# Substitutions in a minibinder against a probable thymidylate kinase

The target was a probable thymidylate kinase from Methanococcales. Its site spanned helices and loops, mixing charged side chains with aromatic and aliphatic patches.

Target sequence: MFIVFEGIDGSGKTTISKKLAKSINAFWTYEPSNSVVGELIRKILSGNVKVDDKTLALLFSADRIEHNKKIKEELRYRDVVCDRYLYSSIAYQSVAGVDEDFIRSINRYALKPDLVFLLICDIETALKRINTKDIFEKKEFLEKVQEKYLDLAKKEGFVIIDTTDRTVEDVYSEVFKTVKLRSNYGF

Starting binder, 68 residues: MKTRERTDEEWAEEDAEAAEDQAAQSGLSGSPYSPDRQFDLYMFARAAMRETGTDGDETVAEFLRRLR

Modelled complex:
């Protein structure tokens, strides 16, 4: 089963995706991936290199193609849990001004996940978890990104989990229960 | 039931540990931010730079330094 976790930084998606992958003996992975393309993306994300926003969107798509090869291979043997996927490109890059139809077009052959979790939380809570001092300015951006994620959840049928005022274990237990229920009724 | 502040500290600690594991898995070293935090921060900066019309020669790193 191909399982994806989405959400803003500070929503808890990386923690929960790791815990789930360990618990079900899944292949834990992420985007940008550990491919040569993913390595280039990480250099760009350090912020010291200028690229056009469409160039970055194309690079995420190219990395996703390479990453899908690895995901498909692992799916022959075990479940895959992926931290960020296509929906991160749509949510973040469209808010940053890249046309959504362009993003969807260049990703039209991306492997479809069986289950997508969207982790949401209060923006102020997320900012406290990541310990940034520009809470006010980044708050509006993160609100827009999370709003875009929620619109995607309606269209794509994501399982929405609010992590505000919940423990890691409480959120994990809900995620695990959902995955277990989905596995018992077939895919 | 934990207080909000203690619950948020637990998430931050767990996220930092999980981010370290991802960095080790990808062969990254010496980065002050997790790959996930770098992505989030980069995209924030690009959105802000487009809104202010500062798409000239300034890099994201330069913009963020100026903002802080």
């Amino acid at each position: 089963m191909f399982i994806v976790f989405e959400g803003i930084d500070g929503s808890g998606k990386t923690t929960i995706s790791k815990k789930l992958a360990k618990s079900i003996n899944a292949f834990w992975t992420y985007e940008p991936s550990n491919s040569v393309v993913g390595e280039l993306i990480r250099k760009i994300l350090s912020g010291n290199v200028k690229v056009d926003d469409k160039t970055l969107a194309l690079l995420f798509s190219a990395d996703r193609i390479e990453h899908n090869k690895k995901i498909k291979e692992e799916l022959r043997y075990r479940d895959v849990v992926c931290d960020r996927y296509l929906y991160s490109s749509i949510a973040y890059q469209s808010v940053a001004g890249v046309d959504e139809d362009f993003i969807r077009s260049i990703n039209r052959y991306a492997l479809k996940p069986d289950l997508v979790f969207l982790l949401i939380c209060d923006i102020e809570t997320a900012l406290k978890r990541i310990n940034t001092k520009d809470i006010f300015e980044k708050k509006e951006f993160l609100e827009k990104v999370q709003e875009k994620y929620l619109d995607l959840a309606k269209k794509e049928g994501f399982v929405i989990i609010d992590t505000t005022d919940r423990t890691v274990e409480d959120v994990y237990s809900e995620v695990f229960k959902t995955v277990k229920l989905r596995s018992n009724y077939g895919f | 039931m934990k207080t909000r502040e203690r619950t948020d500290e637990e998430w931050a600690e767990e996220d930092a540990e999980a981010a370290e594991d991802q960095a080790a898995q990808s062969g990254l070293s010496g980065s002050p931010y997790s790959p996930d935090r770098q992505f989030d921060l980069y995209m924030f900066a690009r959105a802000a730079m487009r809104e202010t019309g500062t798409d000239g020669d300034e890099t994201v790193a330069e913009f963020l330094r100026r903002l802080r």

All structures and outcomes here were computed rather than measured, and real binding may differ. Each candidate was made from the best design so far, called the working design, and compared with it.

## 1. D40Y/A47Y/A61E

Binder Asp40 hydrogen-bonded to target Tyr92 and paired with Lys138. Binder Ala47 touched target Ala96 and Phe141, and binder Ala61 bonded to the backbone of target Gly47.

This variant was predicted to bind about the same and was set aside. Both tyrosines added packing and Glu61 kept the backbone bond, but the loss of Asp40's polar contacts may have offset any gain.

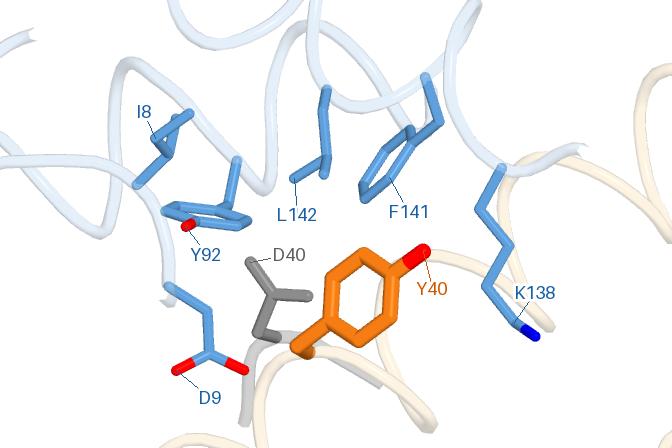
D40Y near target Asp9, Tyr92, Lys138 and Phe141, with the old side chain gray, the new one orange and target residues blue. Dashes in these pictures mark polar contacts in a single prediction; the description keeps to bonds found in a majority of the models.

## 2. D15E/Q22K/Q25R

Binder Asp15 and Gln22 hydrogen-bonded to target Thr15 and Asp83, respectively. Binder Gln25 only grazed target Trp28, Tyr30 and Asn34.

The predicted effect on binding was favorable, and this became the working design. Glu15 reached target Gly12, Lys22 formed a salt bridge with target Asp83, and Arg25 lay against target Trp28 and Tyr30. Charge pairing and fuller coverage of the rings probably helped, though no substitution was tested alone.

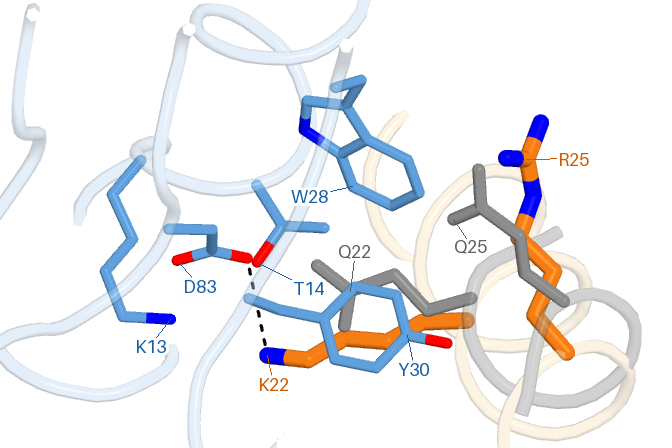
Q22K/Q25R with target Lys13, Trp28, Tyr30 and Asp83.

## 3. R25H/Y42T/R46Y

Binder Arg25 covered target Trp28 and Tyr30, while binder Tyr42 rested on target Ile44, Leu45, Gly47 and Leu56. Binder Arg46 paired with target Asp53.

With these substitutions, the binder was expected to bind less avidly, and they were dropped. His25 kept only target Tyr30, and Thr42 only target Leu45. Tyr46 made new contacts but could not replace the salt bridge. Lost packing or charge pairing could explain the decline.

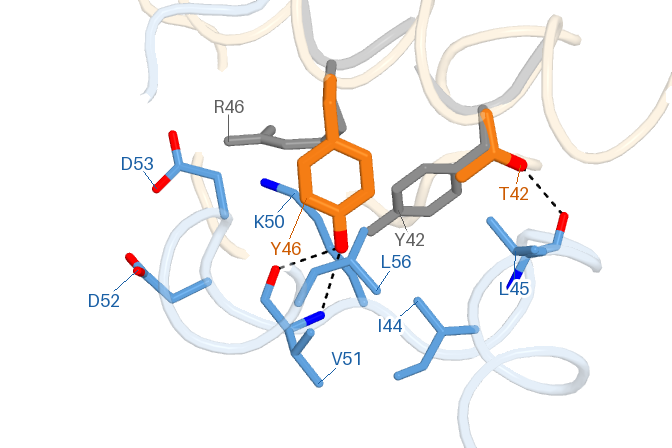
Y42T/R46Y with target Ile44, Leu45, Asp53 and Leu56.

## 4. S34N/Y42I/M43L

Binder Ser34 brushed target Asp9, Tyr42 covered the patch around target Leu45, and Met43 touched target Tyr92, Gln93 and Phe141.

For this variant, predicted binding was far worse, and the working design stood. Asn34 had no stable partner, Ile42 reached only target Leu45, and Leu43 lost target Gln93. The shorter, branched side chains at 42 and 43 probably filled this region less well.

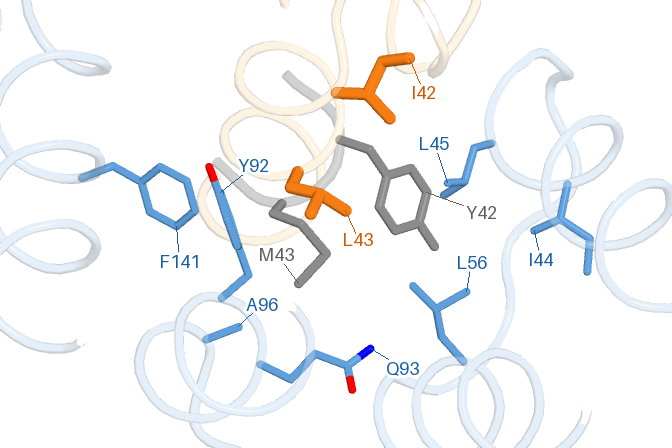
Y42I/M43L with target Leu45, Leu56, Tyr92 and Gln93.

## 5. D8Y/R46L/E51L

Binder Asp8 and Arg46 formed salt bridges with target Arg129 and Asp53, respectively. Binder Glu51 scarcely reached target Lys144.

The computed effect was strongly unfavorable, and the candidate was discarded. The binder could not be placed reliably, leaving its new contacts unknown. Removing the charged partners of target Arg129 and Asp53 was a plausible cause.

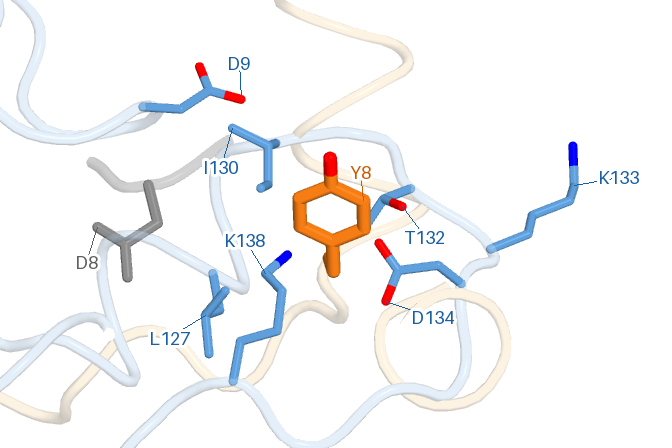
D8Y, overlaid on the earlier design's pose, with target Leu127, Ile130 and Thr132.

## 6. T7R/R25M/D40E

Binder Thr7 skimmed target Arg166 and Thr167, and Arg25 lay on target Trp28 and Tyr30. Binder Asp40 bonded to target Asp9, Arg84 and Tyr92.

With these changes, the binder was expected to bind much as before, so none was kept. Arg7 paired with target Asp165, and Met25 still covered both rings. Glu40 kept the hydrogen bonds but lost the bridge to target Arg84. Gains and losses may have balanced.

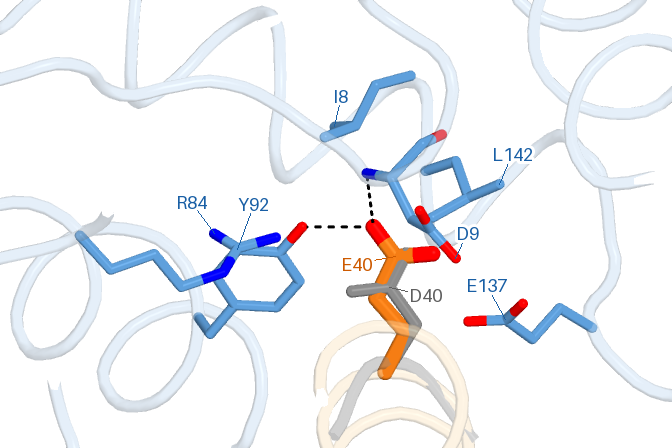
D40E with target Asp9, Arg84, Tyr92 and Glu137.

## 7. E14Q/E15S/S34K

Binder Glu14 paired with target Lys19, and Glu15 hydrogen-bonded to the side chain and backbone of target Thr15. Binder Ser34 lightly touched target Asp9.

This variant was predicted to bind far worse and was dropped. Its position on the target was too uncertain to assign contacts. Gln14 lacked the charge and Ser15 the reach of glutamate, which may have loosened the first helix, although Lys34 could also have contributed.

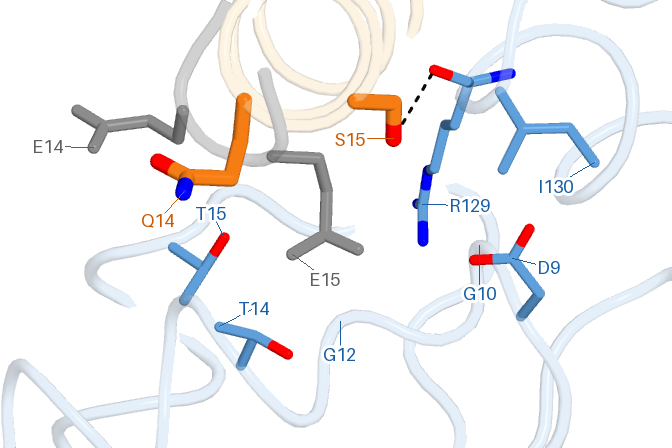
E14Q/E15S with target Gly12, Thr14 and Thr15.

## 8. Q38T/L41D/Y42I

Binder Gln38 lay against target Leu45 and Ser46, Leu41 grazed target Lys138, and Tyr42 spanned the patch around target Leu45.

The modelled effect was unfavorable, and nothing was carried forward. Thr38 hydrogen-bonded to target Asp9 and Asp41 paired with target Lys138, but Ile42 again kept only target Leu45. Binder Asp36 also lost its bridge to target Lys13. The new polar contacts apparently did not compensate.

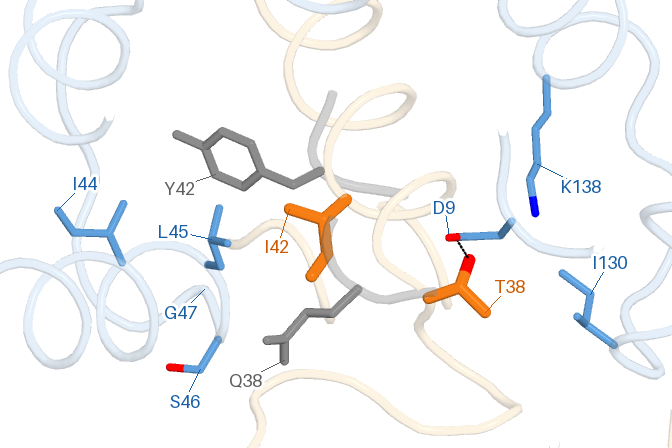
Q38T/Y42I with target Asp9, Ile44, Leu45 and Ser46.

## 9. D21Y/D36W/Q38N

Binder Asp21 paired with target Lys18, and binder Asp36 with target Lys13 and Arg84. Binder Gln38 touched target Leu45 and Ser46.

With this set, the binder was expected to bind far less avidly, and the working design stayed. No dependable binding arrangement emerged. Bulky neutral rings probably suited these basic target residues poorly.

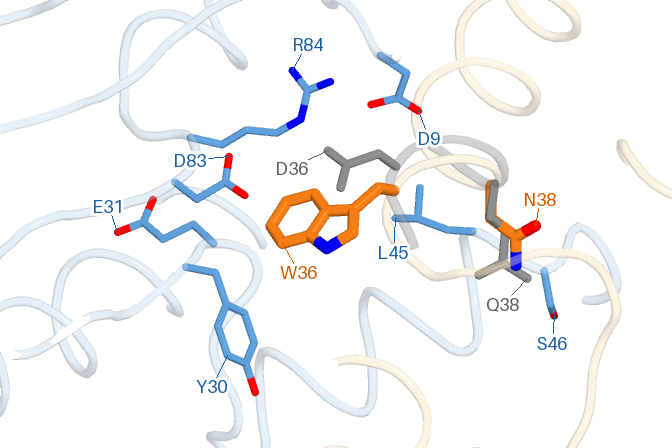
D36W/Q38N with target Asp9, Leu45, Ser46 and Arg84.

## 10. E10Y/R25L/R68L

Binder Glu10 brushed target Thr167 and Val168, and Arg25 covered target Trp28 and Tyr30. Binder Arg68 had no lasting contact.

For this variant, computed binding was far worse, and it was set aside without a reliable placement. The earlier contacts did not explain so large a drop, since two positions were marginal and methionine had been tolerated at 25.

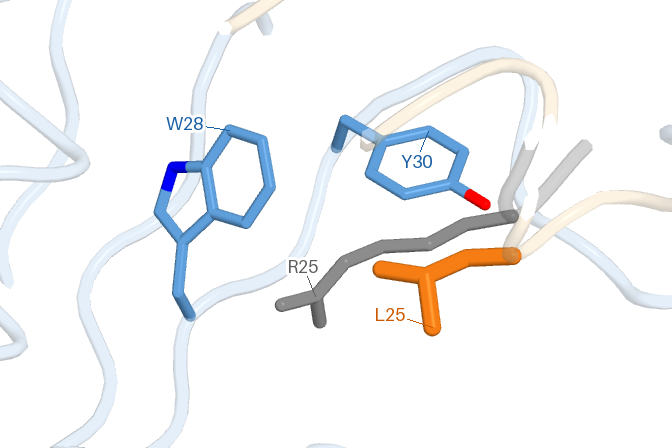
R25L with target Trp28 and Tyr30.

## 11. R25Y/Q38L/R46K

Binder Arg25 contacted target Trp28, Tyr30 and Asn34. Binder Gln38 touched target Leu45 and Ser46, and Arg46 paired with target Asp53.

The predicted effect was unfavorable, and the substitutions were dropped. Lys46 preserved the salt bridge, but Tyr25 kept only target Tyr30 and Leu38 hardly reached target Leu45. Thinner packing seemed the likely cause.

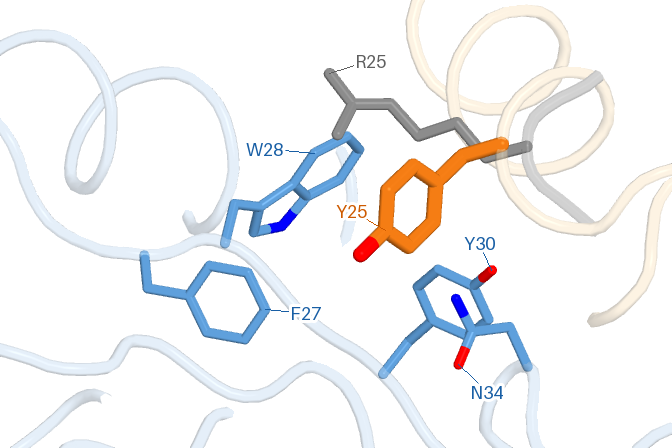
R25Y with target Trp28, Tyr30 and Asn34.

## 12. D8Y/W11Q/Q38Y

Binder Trp11 sat in a pocket including target Ile16, Arg129, Val168 and Val171, and hydrogen-bonded to the backbone of target Arg166. Binder Asp8 paired with target Arg129, and Gln38 touched target Leu45 and Ser46.

With these substitutions, the binder was expected to bind far less avidly, and none was retained. Its placement was unresolved. Glutamine probably could not fill the tryptophan pocket, though the tyrosines may have shared the blame.

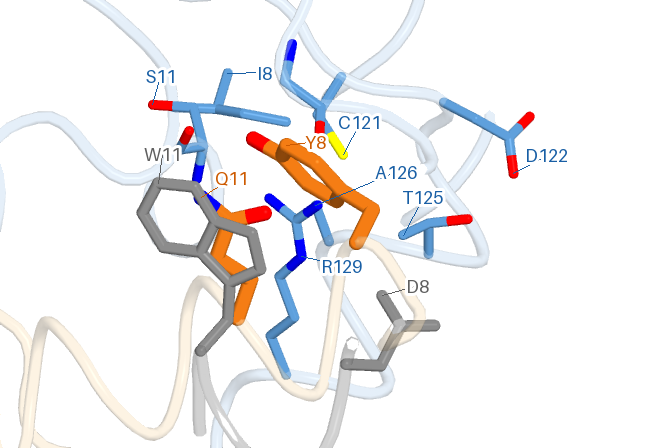
D8Y/W11Q, overlaid on the earlier design's pose, with target Arg129, Thr163 and Arg166.

## 13. A12L/D21L/S26N

Binder Ala12 touched target Arg129, Asp21 paired with target Lys18, and Ser26 bonded through its backbone to target Arg42.

This variant was predicted to bind far worse and was discarded. Neither leucine held a contact, and Asn26 only grazed target Tyr30. Binder Trp11 and Glu14 also lost contacts, suggesting that the first helix had shifted.

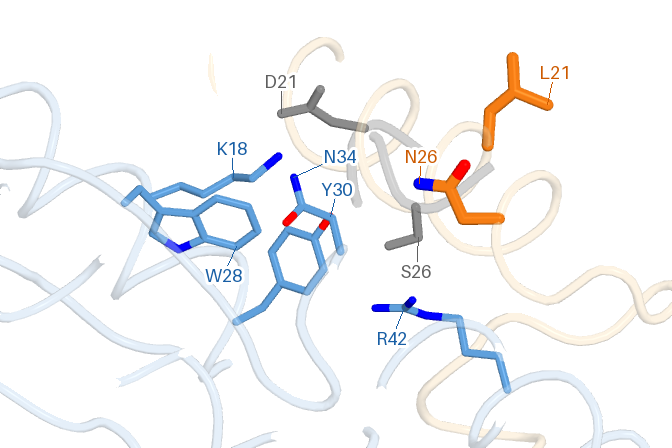
D21L/S26N with target Lys18, Tyr30 and Arg42.

## 14. D40E/M43F/F44Y

Binder Asp40 bonded to target Asp9, Arg84 and Tyr92. Binder Met43 touched target Tyr92, Gln93 and Phe141, while Phe44 lay against target Glu137, Lys138 and Phe141.

The computed effect was favorable, and this became the working design. Phe43 left target Phe141 but added Leu45, Leu56, Phe60 and Ala96. Tyr44 hydrogen-bonded to the backbone of target Phe136, and Glu40 reached target Leu142. Since D40E had appeared in a neutral candidate, the aromatic substitutions seemed the likelier contributors, though neither was isolated.

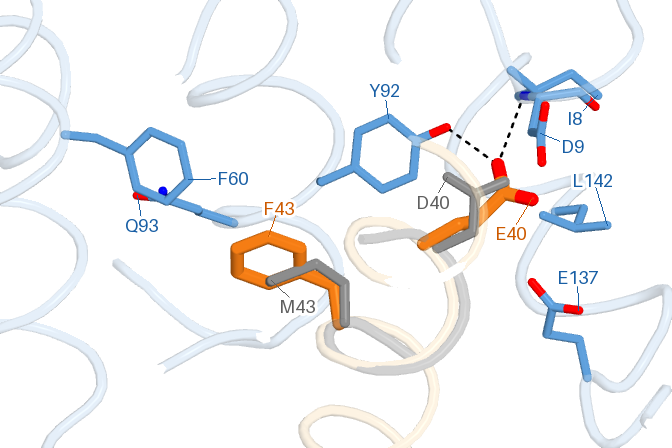
D40E/M43F with target Asp9, Phe60, Tyr92 and Leu142.

## 15. R37E/R50K/V60P

Binder Arg37 paired with target Glu137 and contacted the loop around target Thr132. Binder Arg50 paired with target Asp53, and Val60 shared a backbone hydrogen bond with target Gly47.

With these changes, the binder was expected to bind about as before, and the working design stood. Glu37 lost the salt bridge but hydrogen-bonded to target Thr132, Lys50 kept its pairing, and Pro60 kept packing without the backbone bond. The lost interactions were apparently dispensable or offset.

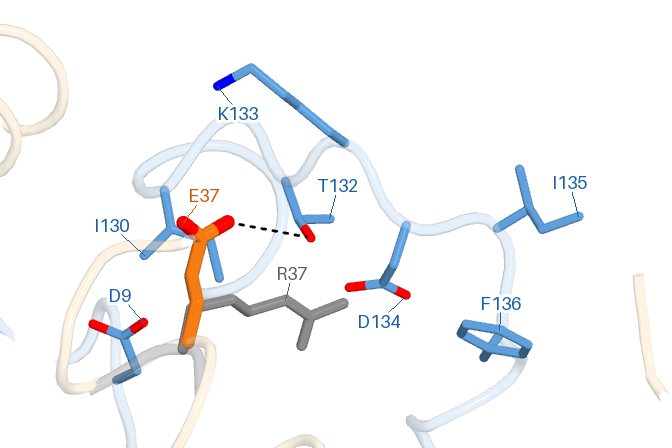
R37E with target Asp9, Ile130, Thr132 and Asp134.

## The final design and the target's preferences

Candidate 14 was best overall, carrying D15E/Q22K/Q25R/D40E/M43F/F44Y. It was predicted to bind far better than the start, with a confidently modelled interface.

Final sequence: MKTRERTDEEWAEEEAEAAEDKAARSGLSGSPYSPDRQFELYFYARAAMRETGTDGDETVAEFLRRLR

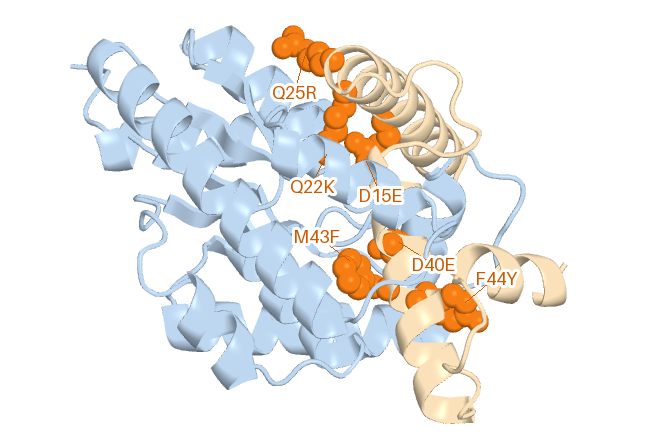
The final complex, with the target pale blue, the binder pale orange and side chains differing from the start as orange spheres.

Because substitutions came in groups, the preferences at single positions remained inferences. The predictions favored aromatic anchors on the binder: Trp11 in the pocket by target Ile16, Tyr42 across target Leu45 and Leu56, Phe43 and the unvaried Phe39 against target Phe60 and Tyr92, and Tyr44 beside target Phe136.

Around these, they favored acids at binder positions 8, 14, 21 and 36, facing target lysines and arginines, and hydrogen-bonding glutamates at 15 and 40. Basic side chains suited position 22, opposite target Asp83, and positions 46 and 50, opposite target Asp53. A long, flexible side chain suited position 25, over target Trp28 and Tyr30.

The predictions argued against shrinking the aromatic anchors or trading these salt bridges for hydrophobic bulk. Every candidate that replaced binder Gln38 also fared worse, whereas positions 7, 37, 47, 60 and 61 appeared to tolerate the substitutions tried.